# Replacements in a minibinder against Immunity protein 50 from Myroides

Target, Immunity protein 50: MITFKNNNWQPTTVAFIQSLVWSKKDVTITFLCQEKEEGKGWPNREEVFVAVEVQFKNCTQVKLNFEGDSLQPAFGFEILDVSANGWENVNFQIEEYENHCIGFYCEVVEVLPVFSKTTLKLYE

Starting binder: MRPSLATIRRKLRAILIQLVVARVVIRESDFTPEVKRMLLRSADRTEAFARRLLEAIGDGTFDEDSYRDFRRAEHLYDRRADGLLLPAGVRLVQ

The two are predicted to dock like this:
């Protein structure tokens, strides 16, 4: 179960990983997420995404495999609640099933409260 | 509610047809070279998902893991088919 202070993050909207910091047992990822409200085709010509920072605490079995020039697509991002397995301090499984760019387990998922917008250059 | 295997097969075939069009549109677009590479790679991976699932339907091995993979393929496709990854011009070809 994931609790948001700012309500509207849906992990299924994640499109890219903007940055990742792995420090000790914590992984902090800034995701670029698509806006889903209007059914408009993406990308909008102005190429704006919502940046969402998420901290994954007490991570284990961390696998990272980044591929690309300046953007890491992460359209297959999922958070699975695995707490029913009964493993101590393992409640979530994180994976990205299109590119396999990240994979790990963690105890806590914390979505930080400030959402911002950012612009990507997708056209020449 | 879970769709029938016939419905799943129809959707997978539709995905394959649309990927043919999508690749042409991506190649002809004014996306940067990096974005073009990323989108074409994503199209290849979605196609691989769809073809593997069609094979599983055809040989009778489609199971619960296959259904999860179908939901994953559908999600990846929907983000592109609705124009989430492609420019609005793709919809004019459809």
């Amino acid at each position: 179960m994931i609790t948001f202070k700012n309500n509207n993050w849906q992990p299924t909207t994640v499109a890219f990983i903007q940055s990742l910091v792995w420090s000790k047992k914590d992984v902090t990822i800034t995701f670029l997420c698509q806006e889903k409200e209007e059914g408009k085709g993406w990308p909008n010509r102005e190429e704006v995404f919502v940046a969402v920072e998420v901290q994954f605490k007490n991570c284990t079995q961390v696998k990272l495999n980044f591929e690309g020039d300046s953007l890491q697509p992460a359209f297959g991002f999922e958070i699975l609640d695995v707490s029913a397995n009964g493993w101590e301090n393992v409640n979530f499984q994180i994976e990205e099933y299109e590119n396999h760019c990240i994979g790990f387990y963690c105890e806590v998922v914390e979505v930080l409260p400030v959402f911002s917008k950012t612009t990507l250059k997708l056209y020449e | 509610m879970r769709p029938s295997l016939a419905t799943i097969r129809r959707k997978l075939r539709a995905i394959l047809i649309q990927l043919v069009v999508a690749r042409v549109v991506i190649r002809e677009s004014d996306f940067t070279p990096e974005v073009k590479r990323m989108l074409l790679r994503s199209a290849d991976r979605t196609e691989a998902f769809a073809r593997r699932l069609l094979e599983a339907i055809g040989d009778g091995t489609f199971d619960e893991d296959s259904y999860r993979d179908f939901r994953r393929a559908e999600h990846l496709y929907d983000r592109r088919a609705d124009g989430l990854l492609l420019p609005a011009g793709v919809r004019l070809v459809q």

All structures and binding effects were predicted from computer models, not measured.

## Step 1: Met38Ile/Ala48Gly

In the binder's second helix, Met38 lay against target Phe16 and Pro73, while Ala48 made no lasting contact. The variant was predicted to associate more readily than the starting design, and both replacements were kept. Ile38 touched target Leu71 and Pro73, and binder Glu34 also settled against Leu71. The branched side chain may suit this hydrophobic patch, although its effect was not separated from that of Gly48.

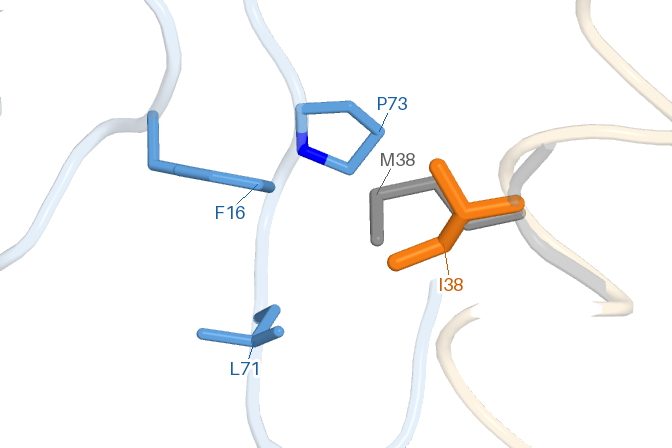
Met38Ile near target Phe16, Leu71 and Pro73, with the old side chain gray, the new one orange and target residues blue. These views use one predicted model apiece and draw its polar contacts as dashes; the discussion ignores those that don't recur across predictions.

## Step 2: Arg41His/Ser42Asn

Further along helix 2, Arg41 formed a salt bridge with target Glu67, and Ser42 a hydrogen bond with target Glu98. This binder was computed to bind far more weakly than the best design so far and was dropped. It could not be placed reliably on the target. Histidine, shorter and mostly neutral, probably could not sustain the salt bridge, but Asn42 may also have contributed.

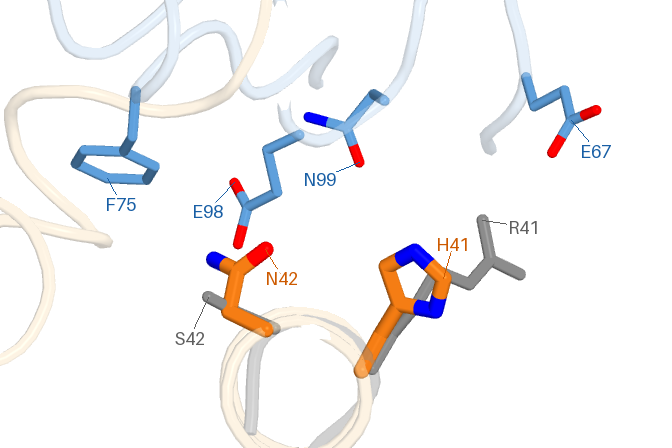
Arg41His/Ser42Asn overlaid on the earlier pose, with target Glu67, Phe75, Glu98 and Asn99.

## Step 3: Glu34Leu/Arg72Asp

Binder Glu34, in helix 2, hydrogen-bonded to the target's Asp69–Leu71 loop. Arg72, in helix 3, paired with target Glu78 and Glu95 and rested on Tyr97. The modelled variant was likely a much poorer binder and was discarded. No dependable complex emerged. Plausibly, leucine forfeited the hydrogen bonds while aspartate repelled the target's glutamates.

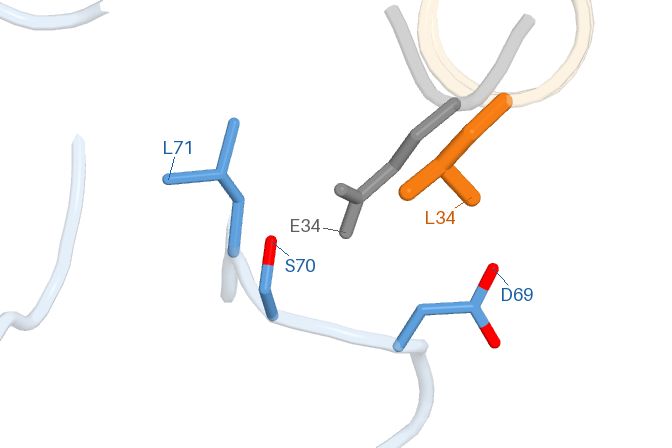
Glu34Leu overlaid on the earlier pose, with target Asp69, Ser70 and Leu71.

## Step 4: Glu34Ser/Leu76His

Binder Glu34 held the same loop, while Leu76, in helix 3, nestled against target Phe75, Tyr97 and Glu98. These replacements yielded a far looser predicted binder and were not kept. Ser34 had no stable contact, and His76 traded its packing for a hydrogen bond to target Glu98. Either serine's short reach or the loss of a hydrophobic partner for the aromatic rings could have been responsible.

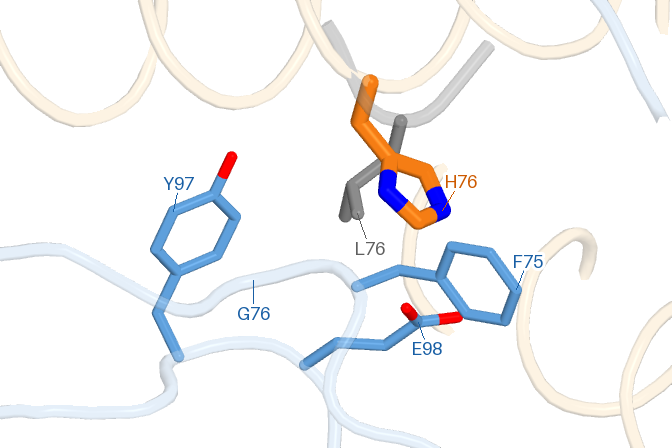
Leu76His beside target Phe75, Gly76, Tyr97 and Glu98.

## Step 5: Arg72Ile

Binder Arg72, the partner of target Glu78, Glu95 and Tyr97, was replaced alone. Binding was expected to be much weaker than that of the best design so far, so arginine stayed. The variant's placement was uncertain, but the result suggested that this acidic patch needs a positive partner.

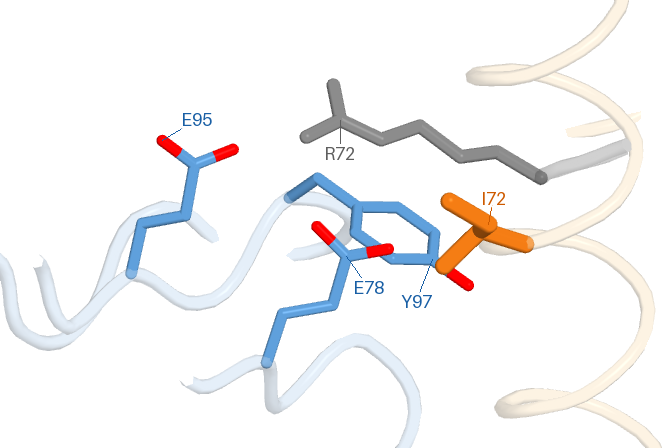
Arg72Ile overlaid on the earlier pose, with target Glu78, Glu95 and Tyr97.

## Step 6: Arg80Ile

Arg80, in the binder's third helix, formed a salt bridge with target Glu98. Its replacement strengthened predicted binding and was carried forward. Ile80 made no persistent contact, but binder Ile38 now reached target Phe75, and binder Phe49 reached target Tyr97, while some other contacts lapsed. The benefit may have been indirect, through better seating on these aromatic residues.

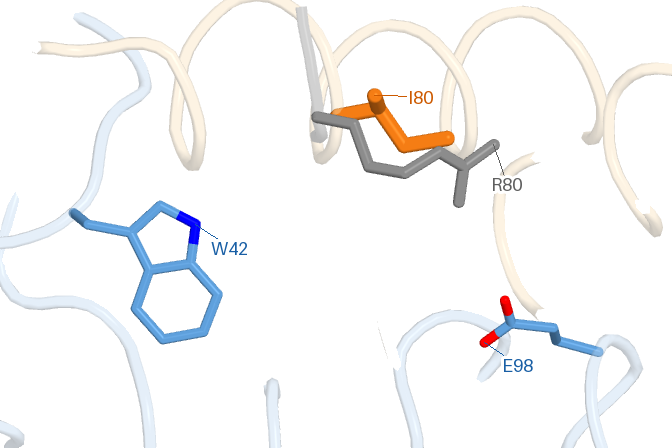
Arg80Ile with target Trp42 and Glu98.

## Step 7: Pro33Ser/Ile38Met

In helix 2, Pro33 grazed target Glu124, and Ile38 lay on target Leu71, Pro73 and Phe75. The variant was predicted to associate less readily and was set aside. Ser33 remained peripheral. Met38 gained target Phe16 and Trp42 but lost Leu71, as did binder Glu34. Together with step 1, this suggested that isoleucine seats the helix better against that loop.

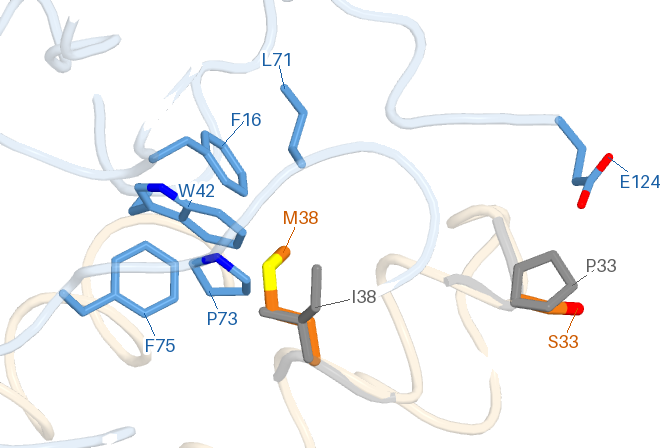
Pro33Ser/Ile38Met with target Phe16, Trp42, Leu71, Pro73, Phe75 and Glu124.

## Step 8: Glu34Trp

Binder Glu34 hydrogen-bonded to target Ser70 and the Leu71 backbone, though it sat near the like-charged Asp69. This binder was computed to bind more weakly, so glutamate stayed. Trp34 leaned on target Phe16 and Leu71, and binder Ile38 lost touch with Leu71. Hydrophobic bulk apparently did not repay the lost hydrogen bonds.

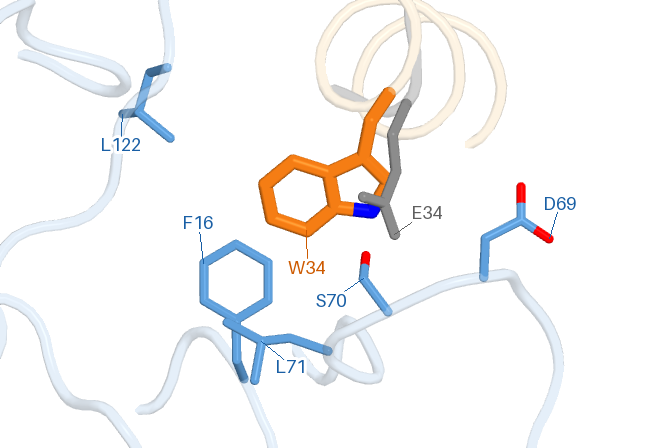
Glu34Trp with target Phe16, Asp69, Ser70, Leu71 and Leu122.

## Step 9: Gln18Asn/Leu84Val

Neither Gln18, in helix 1, nor Leu84, in helix 3, touched the target consistently. The modelled variant was likely a better binder and became the best design so far. The new residues made no lasting contact either, so the contacts did not explain the gain.

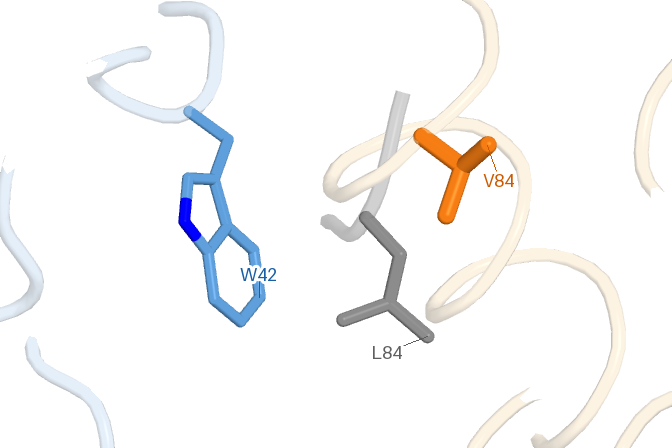
Leu84Val with target Trp42.

## Step 10: Ile38Val/Leu76Phe

Binder Ile38 and Leu76 both touched target Phe75, linking the Leu71–Pro73 patch to the one around Tyr97. The replacements yielded a much looser predicted binder and were dropped. Val38 met target Trp42 and Pro73, and Phe76 kept Tyr97 and Glu98, but neither reached Phe75. Binder Phe49 lost its packing, and binder Arg68 its salt bridges to target Glu78 and Glu95. Both new residues were hydrophobic, so shape probably mattered.

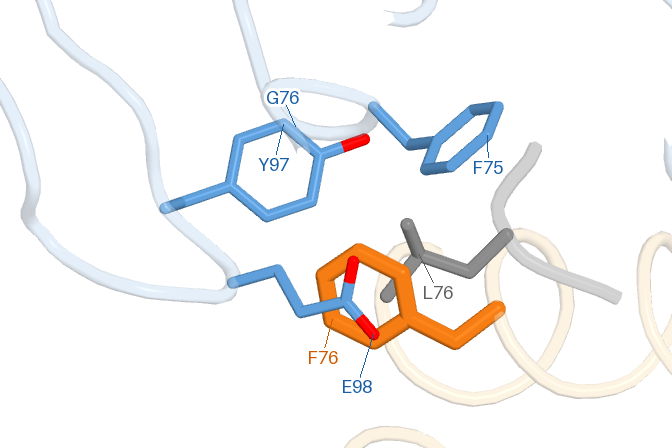
Leu76Phe beside target Phe75, Gly76, Tyr97 and Glu98.

## Step 11: Arg72Phe/Asp82Tyr

In helix 3, Arg72 bridged target Glu78 and Glu95, while Asp82 brushed target Trp42. Binding was expected to be far weaker, and the pair was discarded. Phe72 lay against target Glu78 and Tyr97, and Tyr82 skimmed target Gly39–Gly41. Given step 5, the missing positive charge was the likelier cause.

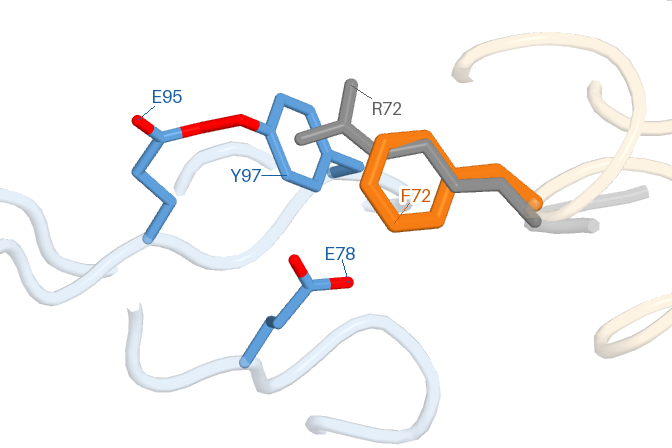
Arg72Phe with target Glu78, Glu95 and Tyr97.

## Step 12: Ser42Asn/Arg79Leu

Binder Ser42 contacted target Phe75 and Glu98. Arg79, in helix 3, hydrogen-bonded to target Thr12, Val14 and Gln34 and lay on Trp42 and Phe75. The replacements weakened predicted binding and were not kept. Asn42 retained only the bond to target Glu98. Leu79 kept target Phe75 and formed a backbone bond with Trp42, but lost arginine's hydrogen bonds. Packing on target Leu71 also lapsed, so the cost may have arisen partly at a distance.

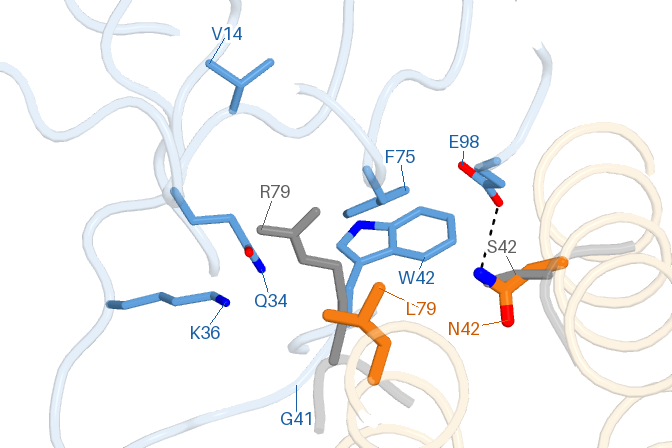
Ser42Asn/Arg79Leu with target Val14, Gln34, Trp42, Phe75 and Glu98.

## Step 13: Phe49Arg

Phe49, in helix 2, rested on target Tyr97. The variant was predicted to associate about as readily as the best design so far, which stayed unchanged. Arg49 hydrogen-bonded to the backbone of that tyrosine, perhaps offsetting the lost aromatic packing.

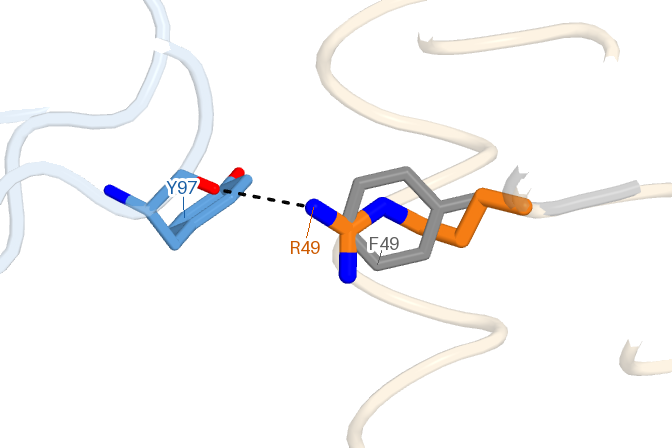
Phe49Arg beside target Tyr97.

## Step 14: Arg91Pro

Arg91, in a binder loop, had no regular partner on the target. This binder was computed to bind about as strongly and was not adopted. Pro91 likewise stayed clear of the target, which probably explained the tolerance.

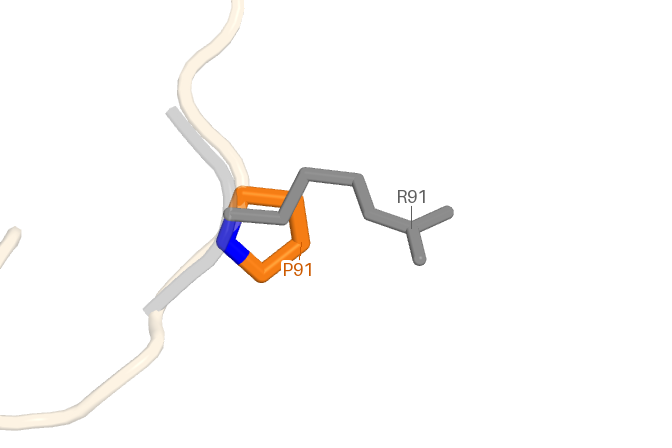
Arg91Pro, with no target residue near enough to draw.

## Step 15: Arg72Lys/Arg79Asn

Binder Arg72 paired with target Glu78 and Glu95, and Arg79 bonded to target Thr12, Val14 and Gln34. The modelled variant was likely on par with the best design so far, which was retained. Lys72 kept target Tyr97 without the salt bridges, and Asn79 only grazed target Gln34, Trp42 and Phe75. Positive charge at 72 may therefore matter more than exact pairing, and the bonds of Arg79 seemed dispensable here.

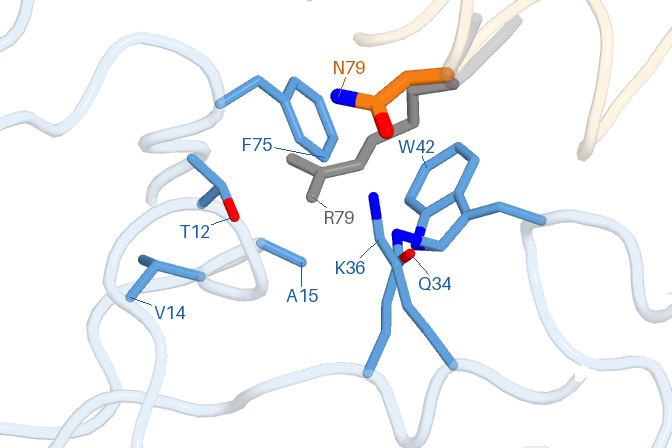
Arg79Asn with target Thr12, Val14, Gln34, Trp42 and Phe75.

## Step 16: Arg72Ile/His75Glu

Binder Arg72 faced the acidic patch, and His75, a helical turn away, touched target Thr12 and bonded to the Phe75 backbone. The replacements yielded a far looser predicted binder and were dropped. Ile72 kept only target Tyr97, and Glu75 sat near target Glu98. Repulsion may have contributed, although Arg72Ile alone had already been very costly.

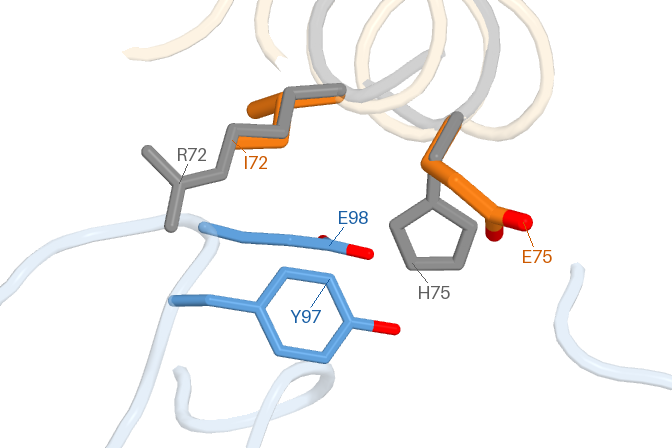
Arg72Ile/His75Glu with target Tyr97 and Glu98, the old binder overlaid on the new pose.

## Step 17: Val35Ile/Ala43Val

In helix 2, Val35 touched target Leu122, while Ala43 had no stable contact. Binding was expected to be roughly unchanged, and neither replacement was kept. Ile35 met the same leucine and Val43 gained no partner, suggesting that the extra bulk fitted but added little.

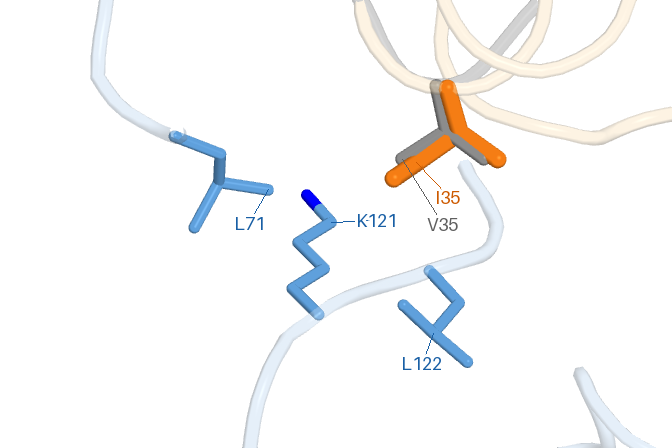
Val35Ile with target Leu71, Lys121 and Leu122.

## Gln18Asn/Met38Ile/Ala48Gly/Arg80Ile/Leu84Val

The best design overall combined steps 1, 6 and 9 and was predicted to bind far better than the start.

Final binder: MRPSLATIRRKLRAILINLVVARVVIRESDFTPEVKRILLRSADRTEGFARRLLEAIGDGTFDEDSYRDFRRAEHLYDRIADGVLLPAGVRLVQ

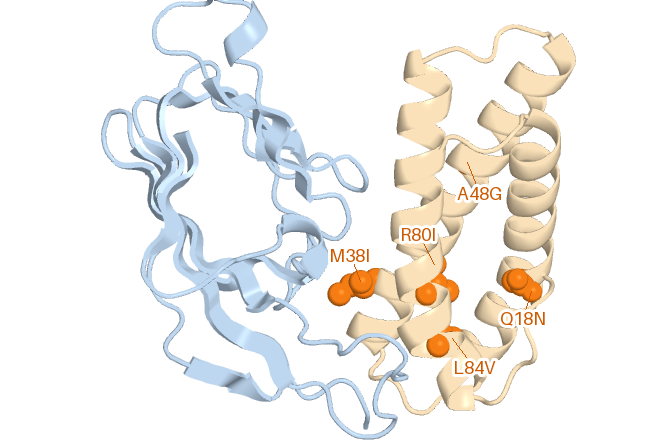
The final complex, with the target pale blue, the binder pale orange and the replaced side chains as orange spheres.

The predictions favored a binder that met this target's acidic residues with positive charge and its hydrophobic patches with well-fitted aliphatic side chains. Single replacements gave the firmest evidence, supporting Arg72 opposite target Glu78 and Glu95, and Glu34 for hydrogen bonds to target Ser70 and Leu71. Paired replacements suggested that lysine could also serve at 72. They supported, less directly, Ile38 and Leu76 around target Phe75, Arg41 opposite target Glu67, and a small polar Ser42. Binder residues 30–32 and 35 held target Leu122–Glu124 but were little tested, while binder positions 49 and 91 tolerated change.

The predictions disfavored uncharged or acidic residues at binder position 72, loss of glutamate at 34, and reshaping of the Ile38 and Leu76 pair. Not every salt bridge was worth keeping, however, since isoleucine was favored over arginine at 80.